The target is an acylphosphatase from Bacteroidota: MKAVKISVRGKVQGVFFRASAKHQAKSLSLVGWCRNEADGSVLINIEGKEQDVNDFIDWCSLGPELSKVEEVMVELIPVTQGFEDFEIRR

The starting binder is a nanobody: QVQLQESGGGLVQAGGSLRLSCAASGSDLSDFEVGWYRQAPGKQRELVAVIDGDMEAYADSVKGRFTISRDNAKNTVYLQMDSLRPEDTAVYYCNAFDLGDPDYEYWGQGTQVTVSS

Co-folded model of the target and the binder:
């Protein structure tokens, strides 16, 4: 089990990034949340199997088709197992 | 429960214009992230345009020709399609995410756009 906080920067808000992240997380059986930040970034908290978390991080460098991802910053965090699903936050 | 209804499709000559509408009932679209997809026969569904508040994004294939907009008073999102080409022929689908609802992804049934040369 691995948990990370991911900050994604670039043209990443208003491009279905959060919706795409949910679809990706569900396909990889990951749980957590994502939200848009006031500074224009998308913040993502996910946890699950280490390989699936790594695959999600790789996806974040690409993003959905209308996005332009310029930076992905990843911070390892403690696994909580306090989530049952992946949700989009405001 | 949110329902989305597309309208405005039809047959149009190349170079012409159409305006698609996605009208919502059951909830207010003002807090939604809304997009238009299209799917041509034998092709994968592709995202064409997205509107989220004042932010808009477009696929390169339609940039400069298509405009997405929102009328909150009518609870409706529009796709203005200008300078239409035969390759724009597809079924167009409205897709919306209500960020505050557990059942937060909604799709319309689609509207056919056919562009003849």
């Amino acid at each position: 089990m691995k948990a990370v906080k991911i900050s994604v920067r670039g043209k990443v808000q208003g491009v279905f990034f959060r919706a795409s992240a949910k679809h990706q997380a569900k396909s990889l059986s990951l749980v957590g949340w994502c939200r848009n930040e006031a500074d224009g970034s998308v913040l993502i908290n996910i946890e699950g199997k280490e390989q699936d978390v790594n695959d999600f991080i790789d996806w974040c460098s690409l993003g959905p088709e209308l996005s332009k991802v310029e930076e992905v910053m990843v911070e390892l965090i403690p696994v909580t197992q306090g989530f049952e699903d992946f949700e989009i936050r405001r | 429960q949110v329902q989305l209804q597309e309208s405005g499709g039809g047959l149009v000559q190349a170079g012409g214009s159409l305006r698609l509408s996605c009208a919502a009932s059951g909830s207010d679209l003002s807090d939604f992230e809304v997009g238009w997809y299209r799917q041509a026969p034998g092709k994968q569904r592709e995202l064409v345009a997205v509107i989220d508040g004042d932010m808009e994004a477009y696929a390169d294939s339609v940039k400069g020709r298509f405009t997405i907009s929102r009328d909150n008073a009518k609870n409706t999102v529009y796709l203005q399609m200008d300078s239409l080409r035969p390759e724009d022929t597809a079924v167009y689908y409205c897709n919306a995410f209500d960020l505050g609802d557990p059942d937060y992804e909604y799709w319309g049934q689609g509207t056919q756009v056919t562009v003849s040369s």

The site centers on the target's loop Q13 to F16 and the helix residues R18, A19, K22 and H23, with K11, E65, L66, I88 and R90 around them. At the start, the binder's E33, Y37, L47, V50 and F97 surround the target's F16, while its E33 and D52 form salt bridges with the target's R18. Residues are numbered sequentially along each chain, not by an antibody scheme.

All structures and binding effects here are computed, and none has been tested by experiment. Each variant is built from, and compared with, the best design so far, called the working design.

## Positions 58 and 97

What do Y58R and F97W do? The binder's Y58 grazes the target's L66, and F97 in CDR3 packs on the target's F16 and A19.

Predicted affinity is about the same, so neither change is kept. R58 stays at the margin, while W97 keeps the old contacts and also reaches the target's K22. A larger aromatic ring seems to fit without adding much.

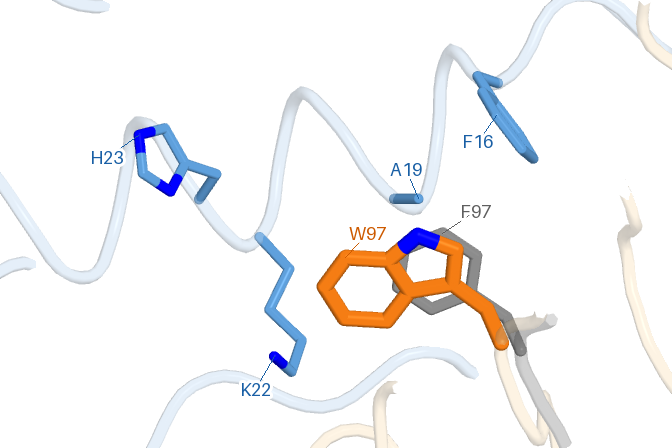
F97W beside the target's F16, A19, K22 and H23, with the old side chain gray, the new one orange and target residues blue. Throughout, dashed lines are the polar contacts of just the one model drawn; only those that persist from model to model count as bonds in the text.

## Positions 55 and 95

How does the binder respond to M55E and N95G? M55 in CDR2 lies against the target's Q13 and G14, and N95 just brushes the target's F16.

The variant is predicted to impair binding and is set aside. Its placement on the target is uncertain. Glutamate may be a poor substitute for methionine's nonpolar packing, or glycine may loosen the base of CDR3.

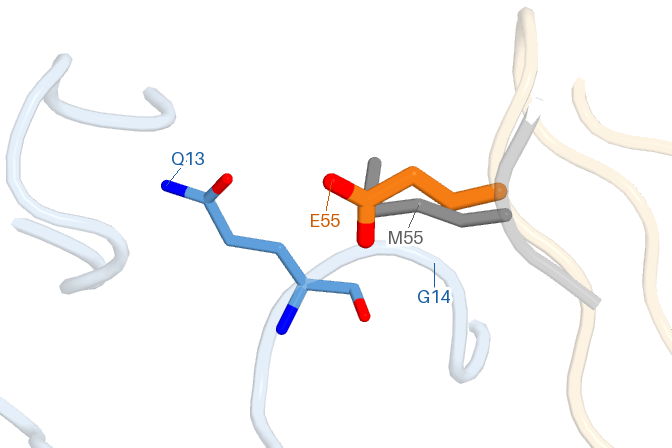
M55E near the target's Q13 and G14.

## Positions 97 and 104

What follows from F97E with Y104R? F97 covers the target's F16 and A19, whereas Y104 has only slight contact with the target's K22.

Predicted affinity is lower, and the working design stands. No reliable pose emerges. Glutamate would put a charge on a nonpolar patch and arginine would approach a lysine, so either could be responsible.

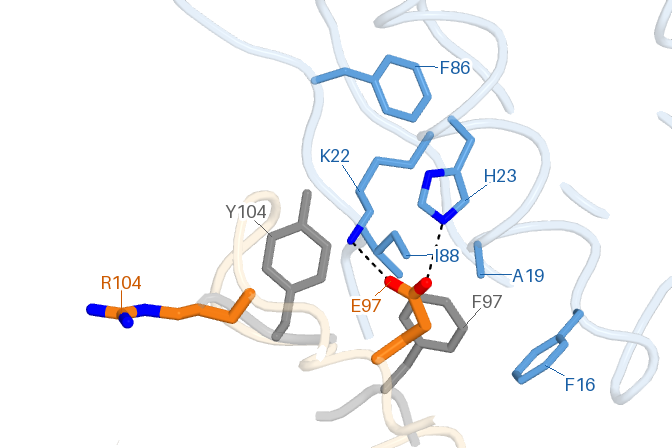
F97E and Y104R with the target's F16, A19, K22, H23 and I88.

## Positions 50 and 104

What if Y104R comes with V50Q instead? V50 in CDR2 packs on the target's F16, and Y104 skims the target's K22.

This pair is predicted to impair binding severely and is dropped. The model cannot place it with confidence. A longer, polar glutamine probably suits the nonpolar surroundings of the target's F16 poorly, though the arginine may contribute.

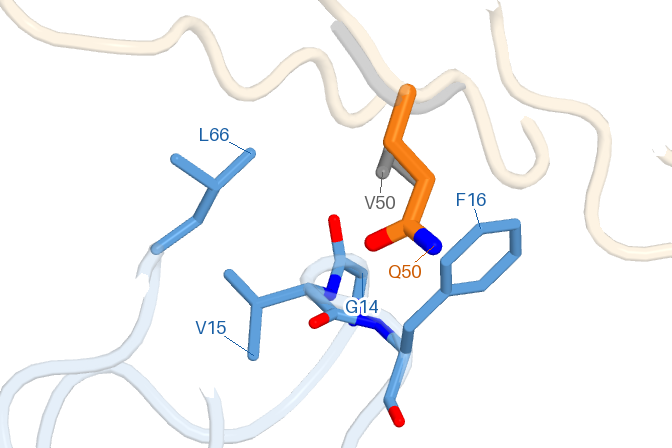
V50Q, laid onto the earlier design's pose, with the target's G14, V15, F16 and L66.

## Positions 33 and 104

How do E33K and Y104F fare? E33 in CDR1 rests on the target's F16 and pairs with its R18, while Y104 sits at the edge of the target's K22.

Predicted affinity falls sharply, and both are discarded. The binding geometry is unresolved. Y104F removes only a hydroxyl, so the likelier cause is E33K, which would turn attraction to the target's R18 into repulsion.

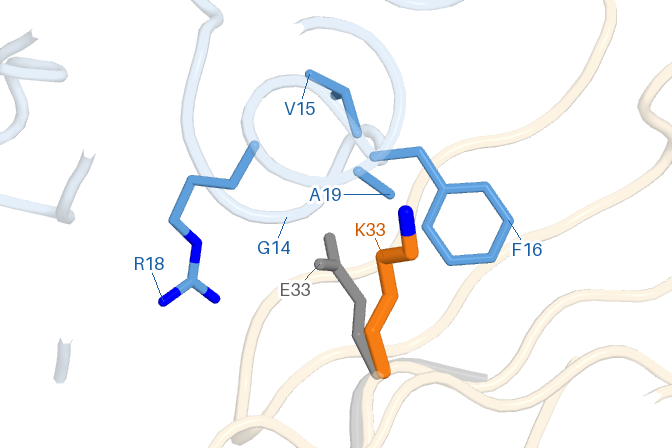
E33K, laid onto the earlier design's pose, with the target's V15, F16 and R18.

## Positions 57 and 98

What comes of A57V and D98L? A57 packs on the target's L66, and D98 has no steady contact with the target.

The model gives lower affinity and no dependable pose, leaving the working design unchanged. Branched valine may crowd the space beside the target's loop, or losing the aspartate may alter the shape of CDR3.

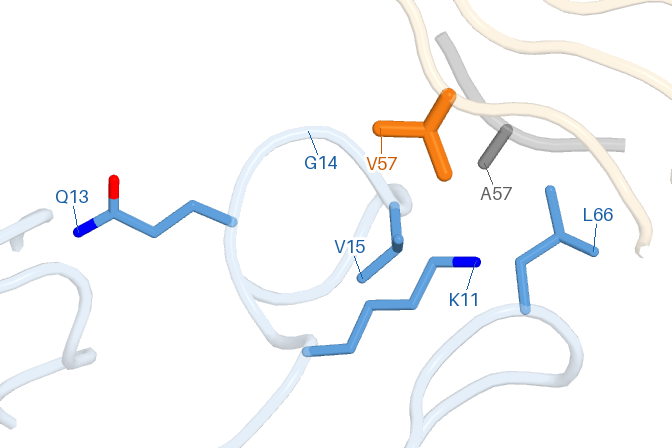
A57V among the target's K11, G14, V15 and L66.

## Positions 52 and 100

What is the effect of D52E and G100D? D52 touches the target's G14 and forms a salt bridge with its R18, while G100 only grazes the target's R90.

Together they are predicted to improve binding, and both enter the working design. E52 keeps the salt bridge to the target's R18, and D100 makes one with the target's R90. Acids complement these arginines, and glutamate's extra reach may help, but the gain cannot be assigned to one change.

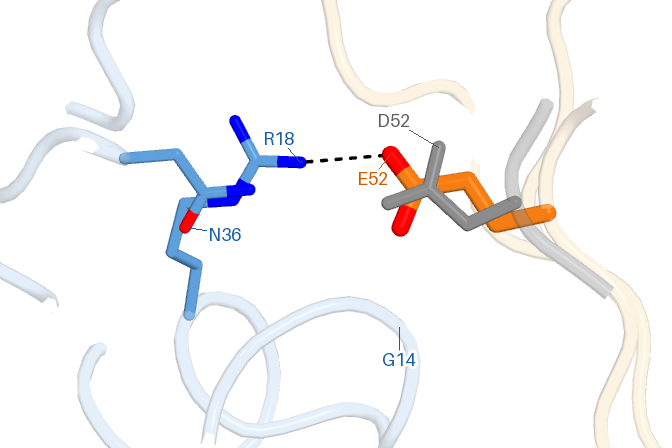
D52E with the target's G14, R18 and N36.

## Positions 55 and 102

How do M55I and P102G affect the interface? M55 packs on the target's Q13 and G14, and P102 now lies against the target's K22 and I88.

Predicted affinity is lower, so this variant goes no further. I55 keeps methionine's contacts, but G102 makes only a glancing one with the target's K22. Elsewhere, the binder's L47 loses a backbone hydrogen bond to the target's E65, and the binder's E46 comes near that like charge. Losing proline's packing and rigidity is a plausible cause.

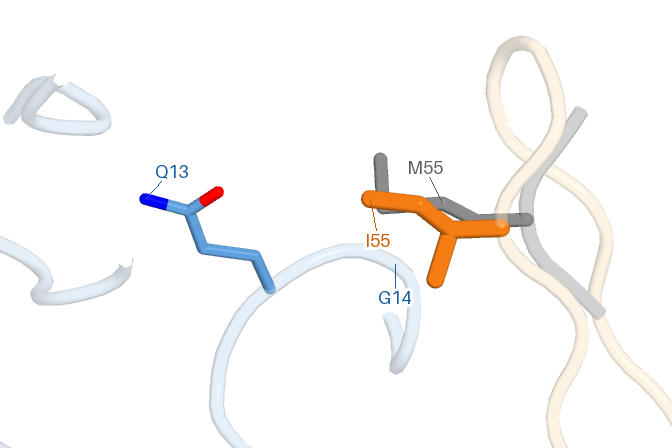
M55I against the target's Q13 and G14.

## Positions 97 and 103

What happens with F97V and D103G? F97 packs on the target's F16 and A19. D103 forms a salt bridge with the target's K22 but also lies near its acidic D85.

The changes are predicted to impair binding and are not retained. V97 touches the target's A19 and I88 but no longer F16, and G103 offers the target's K22 a backbone hydrogen bond in place of the salt bridge. These losses probably outweigh any relief from charge repulsion.

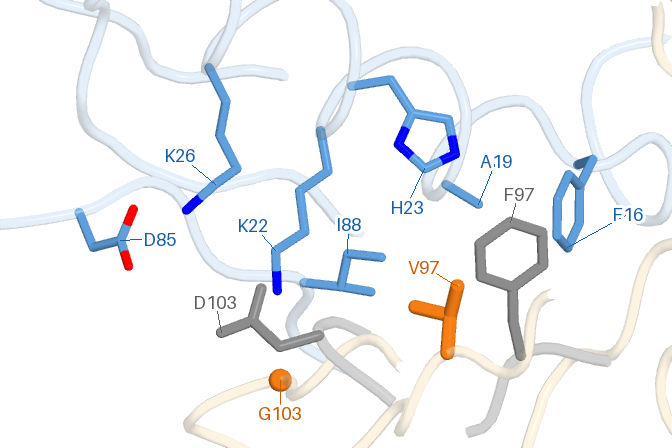
F97V and D103G with the target's F16, A19, K22, D85 and I88.

## Positions 56 and 57

Where do E56T and A57S lead? E56 makes no lasting contact with the target, and A57 rests on the target's L66.

Predicted affinity is higher, and this variant becomes the working design. T56 lightly touches the target's G14, and S57 hydrogen-bonds to that glycine's backbone. The binder's D31 also regains its original salt bridge with the target's R90. Serine seems well suited here, adding a hydroxyl with little bulk, although threonine may share the credit.

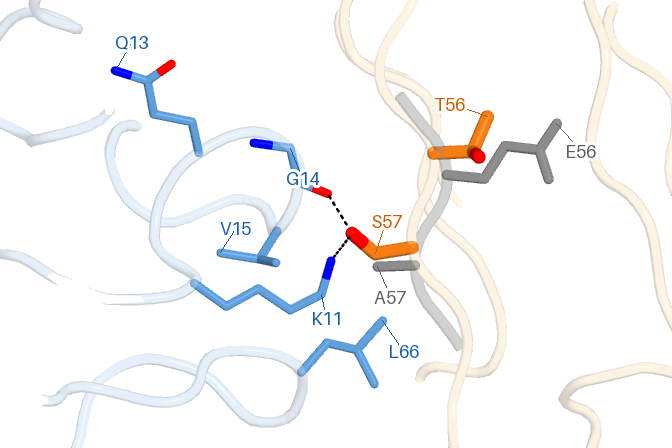
E56T and A57S beside the target's K11, Q13, G14 and L66.

## Positions 52 and 99

What do E52L and L99V bring? E52 now hydrogen-bonds to the target's backbone at G14, V15 and F16, packs on G14 and pairs with R18. L99 lies against the target's R90.

The pair is predicted to impair binding greatly and is rejected. L52 retains only the packing on the target's G14, V99 shifts to the target's I88, and the binder's D31 loses its salt bridge. Leucine can neither accept hydrogen bonds nor balance arginine's charge, which probably explains much of the loss.

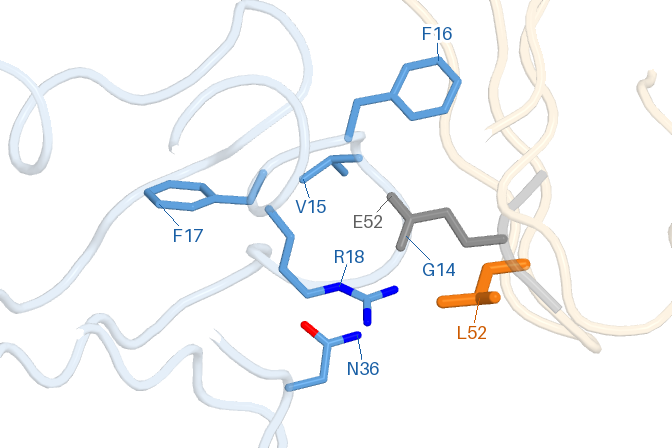
L52 from the E52L change, with the target's G14, V15, F16 and R18.

## Positions 34 and 57

How does the design take V34A and S57L? V34 is in marginal contact with the target's F16, and S57 hydrogen-bonds to the backbone of the target's G14.

Predicted affinity is far lower, and the working design stays. No convincing complex is found. Leucine removes the hydroxyl and adds bulk beside the target's loop, while alanine might weaken the nanobody's own core.

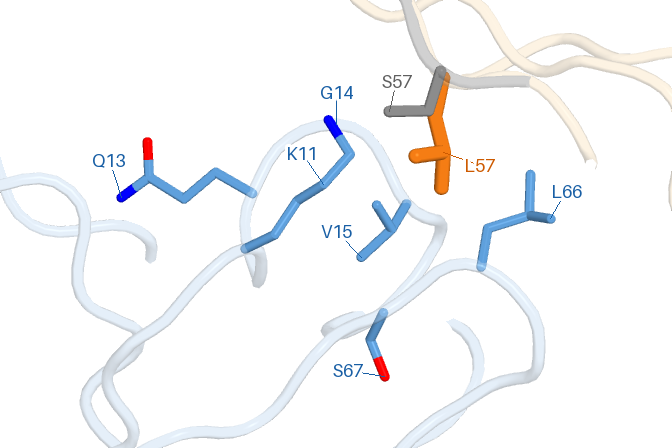
S57L, laid onto the earlier design's pose, with the target's K11, G14, V15 and L66.

## Positions 55 and 99

What results from M55I with L99Y? M55 packs on the target's Q13 and G14, and L99 on the target's R90.

This combination is predicted to improve binding, and both changes are carried forward. I55 preserves the old contacts, while Y99 spreads across the target's R18, A19 and I88. The binder's E33 gains hydrogen bonds to the target's backbone at V15 and F16, although its D31 loses a salt bridge and its E52 some loop contacts. Tyrosine's broad ring is the likelier source of the gain, since M55I adds no contact and also appeared in a variant with lower predicted affinity.

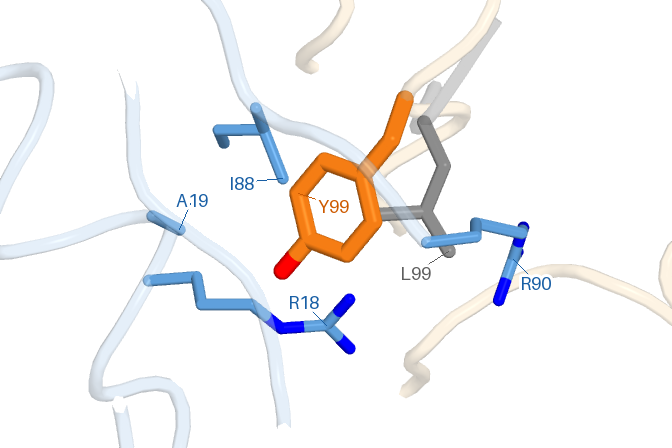
L99Y with the target's R18, A19, I88 and R90.

## Positions 31 and 35

What do D31E and G35Y do to the fit? D31 has a backbone hydrogen bond with the target's R90, and G35 lies just within reach of the target's F16.

A large drop in affinity is predicted, so neither is adopted. The pose is too uncertain to read contacts from. D31E is conservative, whereas tyrosine at 35 may fill space that the target's F16 needs.

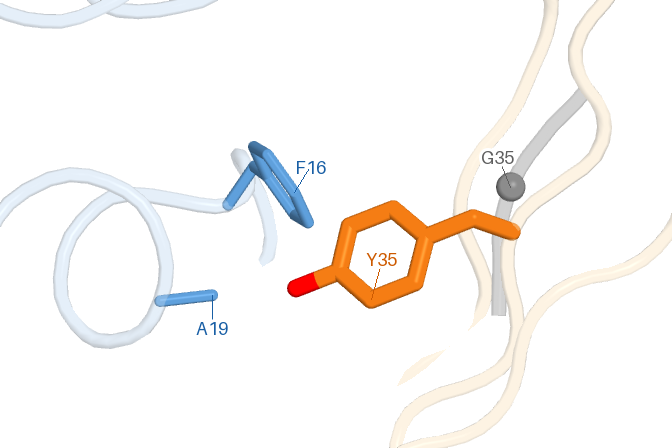
G35Y near the target's F16 and A19.

## Positions 50 and 55

How do V50I and I55T compare with the working design? V50 now packs on the target's G14, V15 and F16, and I55 on its Q13 and G14.

Predicted affinity is much lower, and the variant is left behind. I50 trades the target's G14 for L66, and T55 scarcely reaches its former partners. The binder's T56, Y99 and Y104 also lose contacts, with the target's K11, A19 and K22 respectively. Extra bulk at 50 may shift the binder, while threonine provides less nonpolar surface at 55.

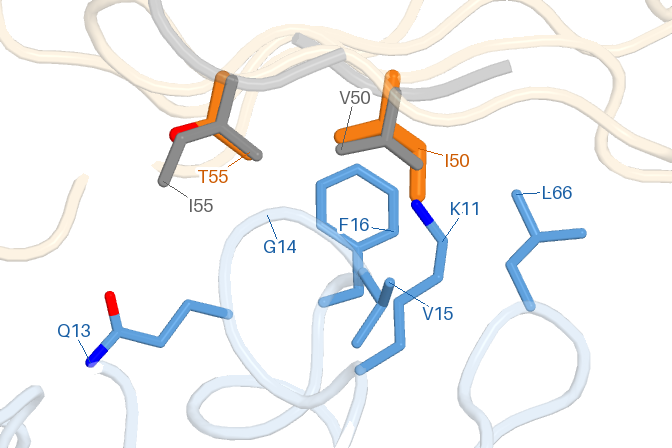
V50I and I55T with the target's Q13, G14, V15, F16 and L66.

## Positions 50 and 57

What about V50L with S57D? V50 sits against the target's G14, V15 and F16, and S57 hydrogen-bonds to the target's K11 and G14 backbone.

These changes are predicted to impair binding strongly and are not kept. The model settles on no trustworthy arrangement. Leucine may overfill valine's space, and aspartate, despite the nearby lysine, cannot donate a hydrogen bond as serine can.

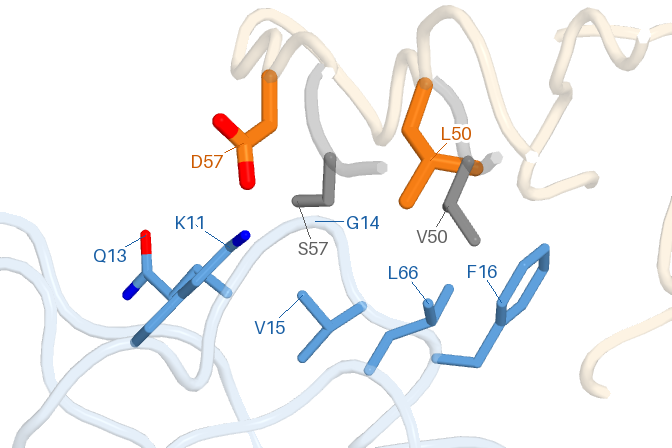
V50L and S57D, laid onto the earlier design's pose, with the target's K11, G14, V15 and F16.

## The resulting design

The best design overall carries D52E, M55I, E56T, A57S, L99Y and G100D: QVQLQESGGGLVQAGGSLRLSCAASGSDLSDFEVGWYRQAPGKQRELVAVIEGDITSYADSVKGRFTISRDNAKNTVYLQMDSLRPEDTAVYYCNAFDYDDPDYEYWGQGTQVTVSS

Its predicted affinity is far higher than that of the starting binder, with moderate confidence in the modeled interface.

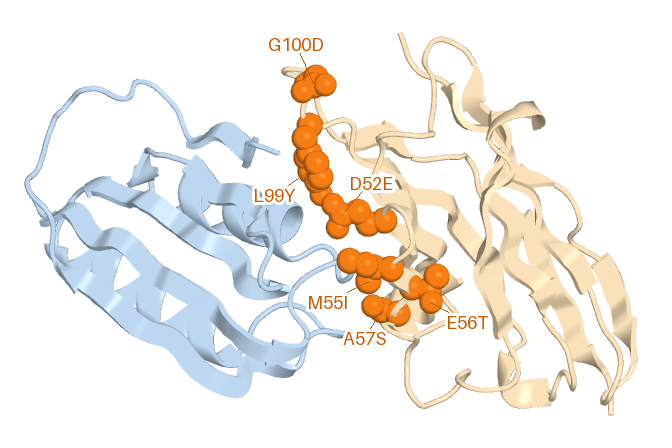
The whole final complex, with the target pale blue, the binder pale orange and side chains that differ from the start as orange spheres.

## What this target wants

The predictions favor a close-fitting nonpolar pocket for the target's F16, formed by the binder's Y37, L47, V50 and an aromatic residue at 97. They favor acids at binder positions 33 and 52, which pair with the target's R18 and hydrogen-bond to the backbone of the loop before it.

Along that loop, the preferred binder residues are a nonpolar side chain at 55 and small hydroxyl-bearing ones at 56 and 57, reaching the target's K11 and G14. In CDR3, Y99 covers the target's R18, A19 and I88, while Y104 and E105 hydrogen-bond to its H23. The case for the binder's D100 is weaker, as its salt bridge is absent from the final model.

The predictions argue against removing the acid at 33 or 52, enlarging 35, 50 or 57, making 55 polar, losing the ring at 97, or putting glycine at 102 or 103. Because every change was tested alongside another, these preferences for individual positions remain inferences.